Reshaping a nanobody against an S100 protein

A surface that mixes oily and charged side chains poses a double problem. A binder has to cover the hydrophobic parts closely enough to exclude water, and it has to do so without burying any charge that lacks a partner. The site considered here is such a surface, formed mostly by helices of Protein S100 from Acanthomorphata, the spiny-rayed fishes. Every structure and binding outcome below comes from prediction, and none has been measured.

The target sequence is: MTELEKCMESLISTFHRYAEAGGDGNTLSKKELKKLLENELPSFLKAQNNPKLVDWMMKDLDLNKDDKLDFEEFLPLIVGLSLACEKCYVRTQKKGKK

The starting nanobody is: QVKLQESGGGLVQPGGSLRLSCASSVPISDFYLMGWYRQAPGKQRELVAGILLLGKTRYADSVKGRFTISRDDAKNTVFLQMNSLTTEDTAVYYCNARGFDGLLYVQYWGQGTQVTVSS

Co-folded model of the target and the binder:
Amino acid sequence: MTELEKCMESLISTFHRYAEAGGDGNTLSKKELKKLLENELPSFLKAQNNPKLVDWMMKDLDLNKDDKLDFEEFLPLIVGLSLACEKCYVRTQKKGKK
Amino acid sequence: QVKLQESGGGLVQPGGSLRLSCASSVPISDFYLMGWYRQAPGKQRELVAGILLLGKTRYADSVKGRFTISRDDAKNTVFLQMNSLTTEDTAVYYCNARGFDGLLYVQYWGQGTQVTVSS
């Protein structure tokens, strides 16, 4: 299994591990999303300094009714964060060091 | 600076159609979620339609089947096709984009475009 295949597997398994811990295994509740972010993306949460952030993201991503996110609703968040981080990485490389 | 500019609003008769556009000053692939919200006088701003970066869409129940959100990444534009309009659809319509600046969650709003449905 290649490095990229391992990354994809880890992302998928991480989502489902948190979805299974409190529910049906295929969707994240707000509580499960909060736990996932706290444990797996702690630097992201620290940067926000906003106790209502998870509530806002849940409303954003759960574009409706069931207060749950499937993987297709979760993945755009990861892509968005990855793109923002990549832009920071590129900008830092252009300035040489820092 | 990220700028969102709405267009396509106006006056229309009940049963008519309008197409709203939201042009972005940056690639819309930079945002994980874009959407349309509306606010009628004296009411809270409410979600009308949203589109995720990977194309999944959601609609408010009041517009489902009548409105269609779509995106054109080549034009950096999100659209709202509004059909079978009623007076209840009269509002200022706002484009919204959600993304990140580094690790910071950020939102961007357009200035709004008025949609008026009246006889």

Residues are numbered sequentially along each chain, not by an antibody numbering scheme. Each variant is made from the best design so far, called the incumbent, and is compared with it. The first incumbent is the starting nanobody, for which the prediction finds no reliable binding arrangement.

The first variant, S29W+L103H, is predicted to be deleterious. It puts a large aromatic ring in place of a small serine in CDR1, and a polar imidazole in place of a leucine in CDR3. Like its parent it has no dependable placement on the target, so contacts cannot explain the result, and neither replacement can be singled out.

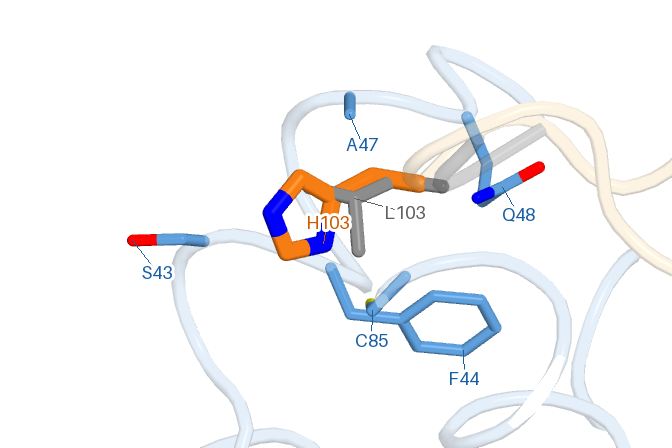
Binder replacement L103H near target S43, F44, A47, Q48 and C85, with the old side chain gray, the new one orange and the target residues blue. These views use one predicted model apiece and draw its polar contacts as dashes; the text follows the consensus of the predictions, so the two can differ.

F100V+L104I, both in CDR3, is expected to hurt. The pair stays hydrophobic, but it removes an aromatic ring and introduces side chains that branch close to the backbone. The complex remains uncertain, and the cost could come from either position.

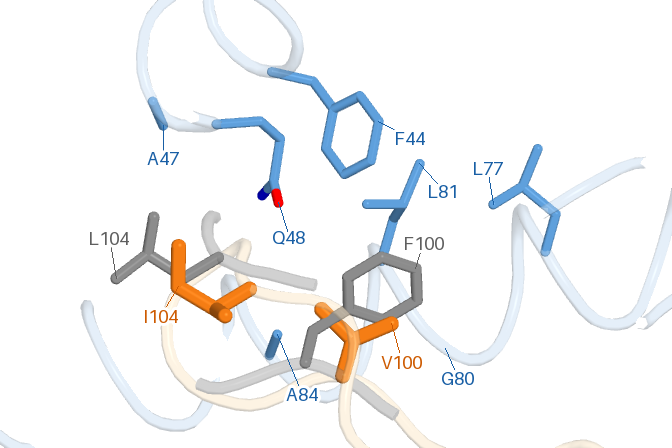
Binder replacements F100V+L104I, with target F44, A47, Q48, L77, G80, L81 and A84.

At the start of CDR2, G50Q is predicted to be deleterious. Glutamine needs room and hydrogen-bonding partners that glycine does not, but with no trustworthy model of either complex, that is only a possible explanation.

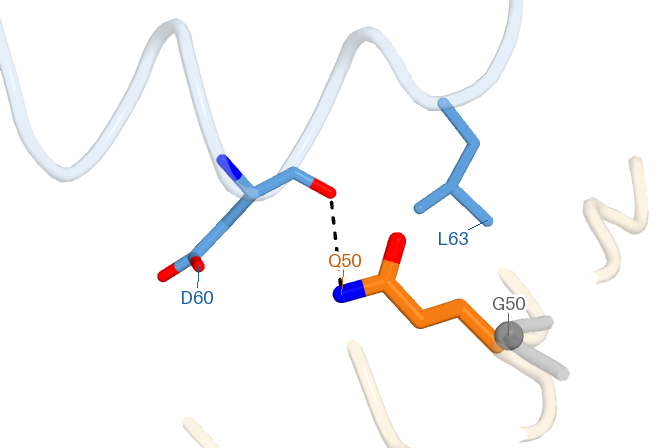
Binder replacement G50Q beside target D60 and L63.

The prediction for R58V+F100W is also deleterious. This variant removes a positive charge from CDR2 and enlarges the aromatic side chain in CDR3. It still finds no settled position on the target, and the two effects cannot be separated.

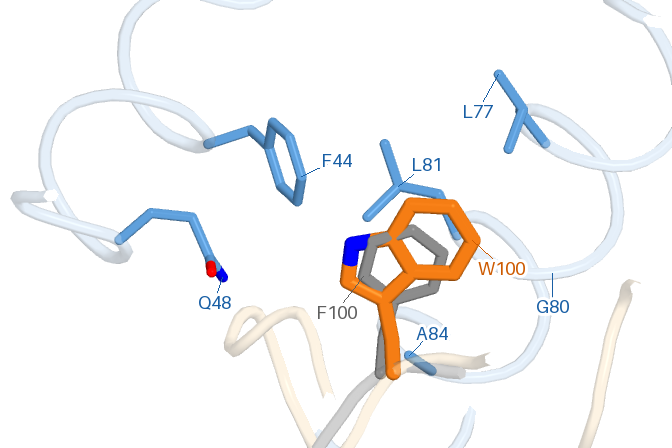
The F100W replacement in the binder, with target F44, Q48, L77, G80, L81 and A84.

F100Y on its own is expected to hurt. The only addition is a hydroxyl on the CDR3 ring, which suggests that polarity or extra length is unwelcome there, although no reliable contacts are available to support the idea. The starting nanobody is still the incumbent.

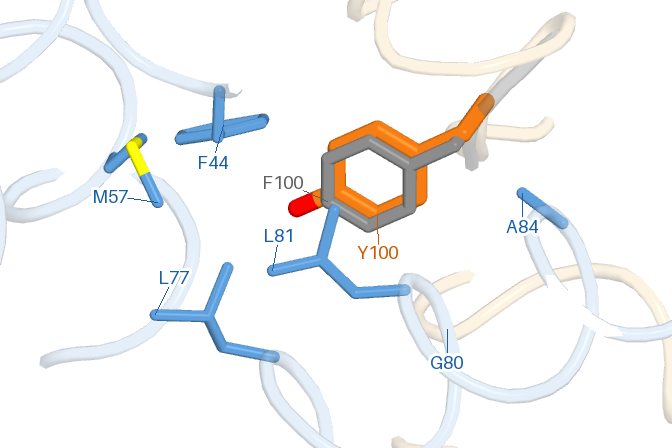
Binder replacement F100Y among target F44, M57, L77, G80, L81 and A84.

R58G is predicted to be beneficial. With this CDR2 side chain removed, the nanobody takes up a credible position on the target, in which G58 only grazes target L63. So faint a contact is unlikely to supply much binding energy. More plausibly, the arginine was in the way, or glycine lets the backbone adopt a shape that suits docking. The variant becomes the incumbent, and there is now an interface to reason from.

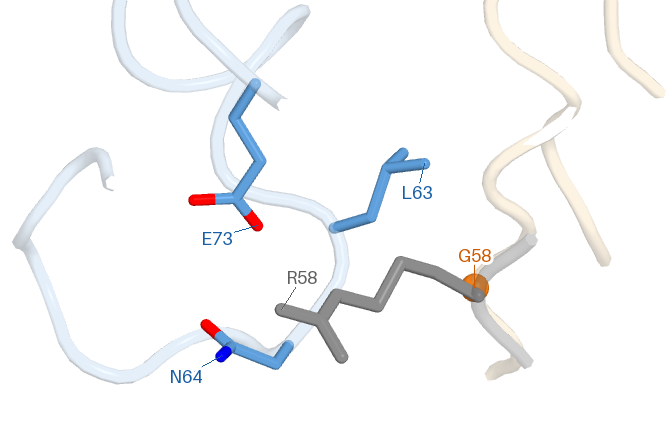
Binder replacement R58G near target L63, N64 and E73.

L53Y, in CDR2, is expected to hurt badly. In the incumbent, binder L53 rests against target V79, a simple pairing of aliphatic side chains. With tyrosine there, the whole complex becomes uncertain. A longer, rigid ring with a polar tip may not fit where the leucine does.

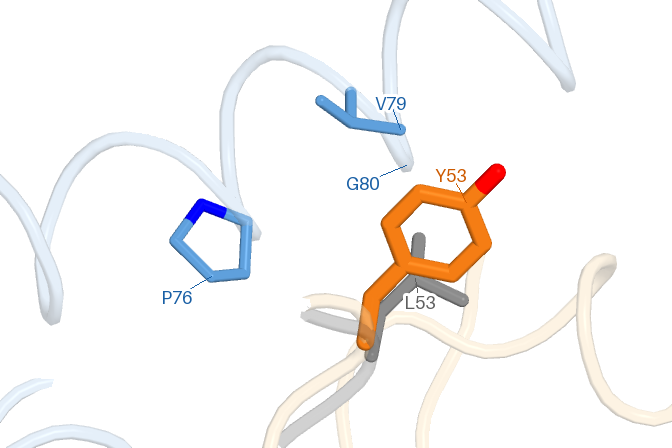
Binder replacement L53Y, with target P76, V79 and G80.

S29M is predicted to be neutral. Serine and methionine alike make only glancing contact with target L83, so this CDR1 position appears to lie at the rim, where extra hydrophobic length finds little to cover. Elsewhere binder L52 picks up a contact with target L61, with no net benefit. The replacement is not kept.

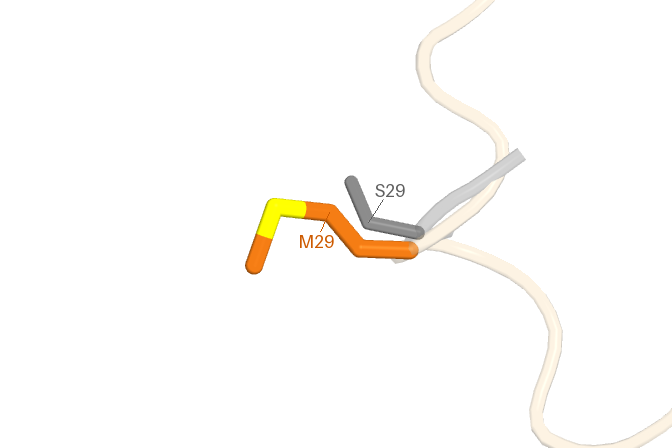
Binder replacement S29M, with no target residue close enough to be drawn.

Back in CDR2, G58N is predicted to be deleterious. The light touch of binder G58 on target L63 gives way to a complex that cannot be placed with confidence. Asparagine is much shorter than the original arginine and carries no charge, so the difficulty at this position seems to go beyond a long, positive side chain.

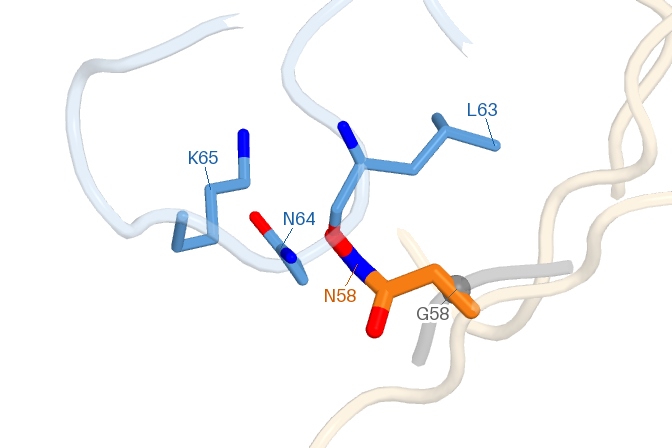
Binder replacement G58N near target L63, N64 and K65.

The CDR2 pair I51L+K56R is expected to help. Binder K56 already forms salt bridges with target D70 and E73 and lies against E72 and E73. R56 keeps all of this and adds a salt bridge to E72. Its broad guanidinium group can donate hydrogen bonds in several directions, which suits a cluster of carboxylates.

Meanwhile binder L51 brushes target L63, where isoleucine made no lasting contact, and binder L33 and L52 gain packing against target L63 and L61, respectively. The added salt bridge is an attractive explanation, but the replacements arrive together and the credit cannot be divided. Both are carried into the new incumbent.

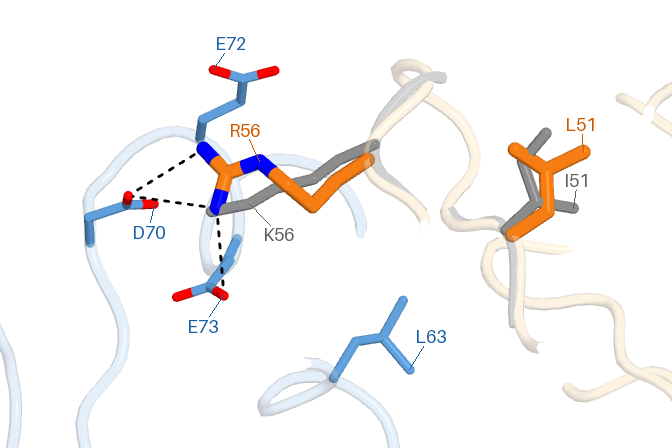
Binder replacements I51L+K56R, with target L63, D70, E72 and E73.

L52F is predicted to be deleterious. At this CDR2 position, phenylalanine touches the same target residues as leucine: L61, L63, E73 and P76. The differences appear in CDR1. Binder Y32 gains contact with target L77 but loses its hydrogen bond and packing with target D60, and binder L33 comes away from target L63. The larger ring probably shifts the neighbouring loop, showing how a replacement can keep its own contacts while disturbing others. Leucine stays.

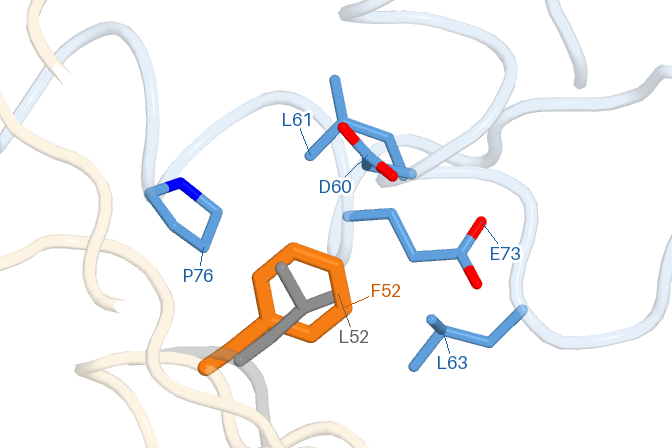
Binder replacement L52F among target D60, L61, L63, E73 and P76.

For F100D, the predicted effect is strongly deleterious. In the incumbent, binder F100 sits against target F44, L77, G80 and L81, a hydrophobic patch in which the glycine leaves room for a ring. With aspartate, no reliable complex remains. The likely reason is that it both gives up the packing and brings a charge to a surface that cannot compensate for lost water.

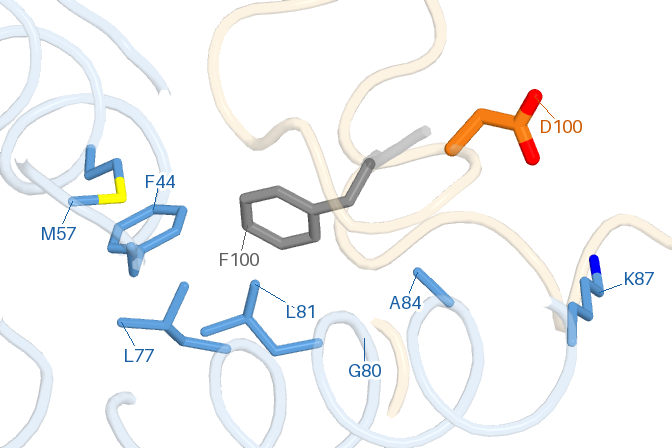
Binder replacement F100D, laid onto the incumbent's pose, with target F44, M57, L77, G80, L81, A84 and K87.

G58T is expected to hurt severely. Again the faint contact with target L63 disappears along with any dependable docking. Arginine, asparagine and threonine differ in size and chemistry, yet all fare worse than glycine at this binder position. Either the lack of a side chain or the backbone freedom that comes with it seems to be what matters.

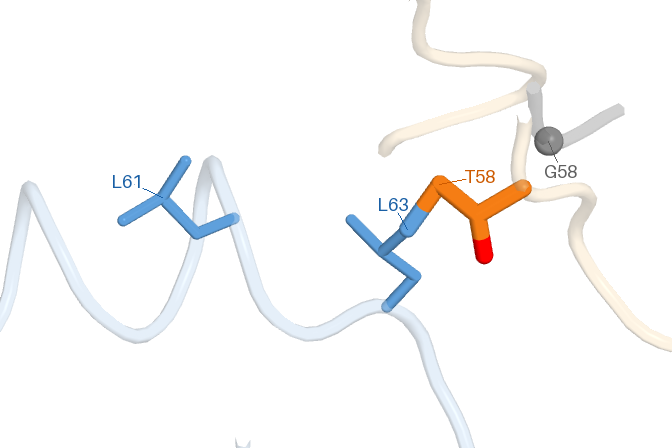
Binder replacement G58T beside target L61 and L63.

In CDR3, Y105R is predicted to be strongly beneficial. Binder Y105 lies against target L53, W56 and M57, makes a hydrogen bond to D60, and binds Q48 through its backbone. R105 keeps the backbone bond and the packing against target L53 and W56, while replacing the hydrogen bond to D60 with a salt bridge. Arginine suits such a boundary because its hydrocarbon stem can cover nonpolar surface while its tip reaches an acid.

The surroundings adjust as well. Position 105 no longer touches target M57, which is now contacted by binder Y32 and F100. Binder Y32 loses contact with target L61, binder R98 loses its packing against target D60, and binder L103 loses a backbone hydrogen bond to target Q48. The new charge pair and the repacking around M57 presumably outweigh these losses. This variant becomes the incumbent.

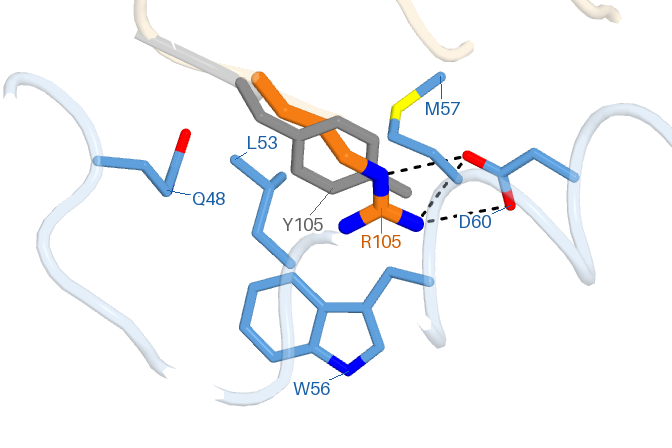
Binder replacement Y105R, with target Q48, L53, W56, M57 and D60.

L53F+F100N is predicted to be highly deleterious. Before the change, binder L53 covers target V79, and binder F100 covers target F44, M57, L77, G80 and L81. Afterwards the nanobody has no convincing placement. Either replacement could be responsible, since one puts a ring where tyrosine fared poorly and the other puts a small polar group where aspartate did. Neither is kept.

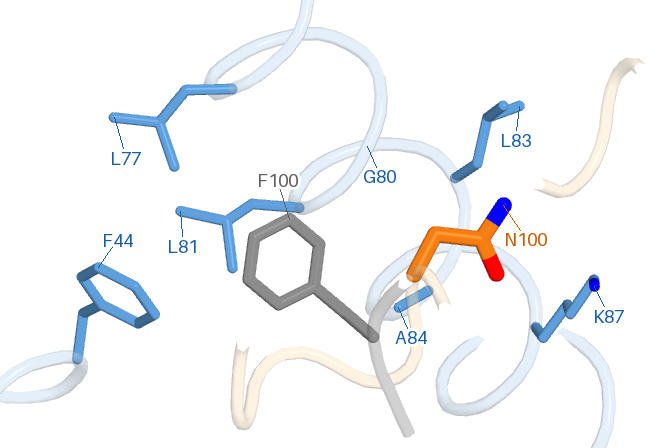
The F100N replacement in the binder, laid onto the incumbent's pose, with target F44, L77, G80, L81, L83, A84 and K87.

F100Y, now made in an incumbent with a defined interface, is expected to hurt. Binder Y100 keeps contact with target F44, G80 and L81 but loses M57 and L77. The ring probably shifts to accommodate its hydroxyl and so covers the patch less completely. This agrees with the result for the same replacement in the starting nanobody, and phenylalanine is retained.

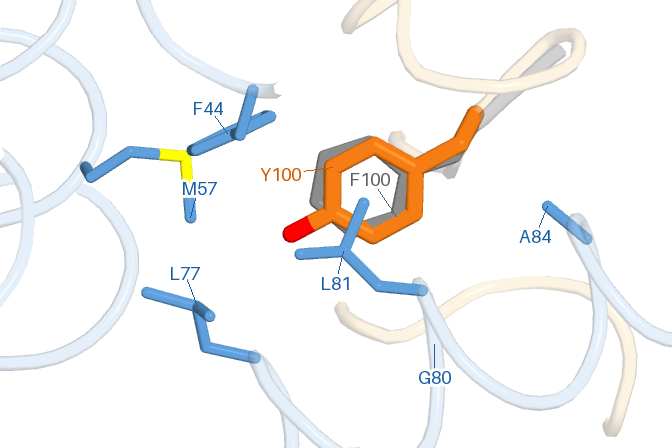
Binder replacement F100Y, shown with target F44, M57, L77, G80, L81 and A84.

The best design overall carries I51L+K56R+R58G+Y105R. It is predicted to bind far better than the starting nanobody, and its interface is modelled with confidence.

Its sequence is: QVKLQESGGGLVQPGGSLRLSCASSVPISDFYLMGWYRQAPGKQRELVAGLLLLGRTGYADSVKGRFTISRDDAKNTVFLQMNSLTTEDTAVYYCNARGFDGLLRVQYWGQGTQVTVSS

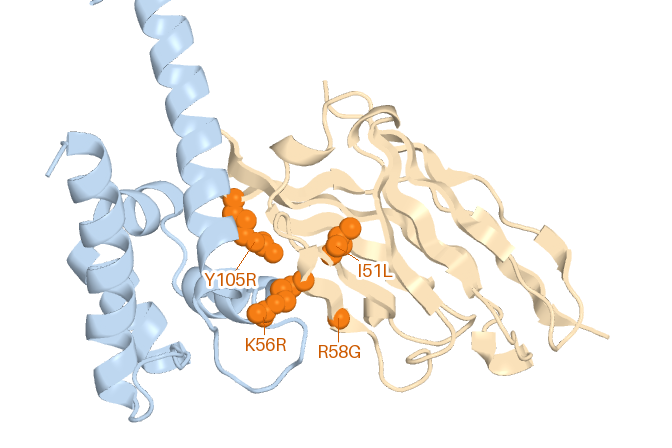
The whole final complex, with the target pale blue, the binder pale orange and the side chains that differ from the start shown as orange spheres.

The predictions favor a binder that fits the hydrophobic surface closely. Binder position 100 does best as phenylalanine, against target F44, M57, L77, G80 and L81. Leucines suit binder position 52, against target L61, L63, E73 and P76, and binder position 53, against target V79. The modelled interface also uses binder Y32 on target M57, D60 and P76, binder L33 on target D60 and L63, and binder L54 on target L75 and P76. In CDR3, binder L103 covers target S43, F44 and A47, and binder L104 lies on target Q48.

Around this packing, the predictions favor complementary charges. Binder R105 pairs with target D60 while covering target L53 and W56, and binder R56, introduced together with L51, meets the acidic cluster of target D70, E72 and E73. Binder R98 also pairs with target D60, and binder D30 with target K87, although neither was varied. Binder position 58 is best left as glycine. The changes to avoid, on these predictions, are side chains at binder position 58, aromatic rings in place of the leucines at 52 and 53, and polar or charged groups at 100.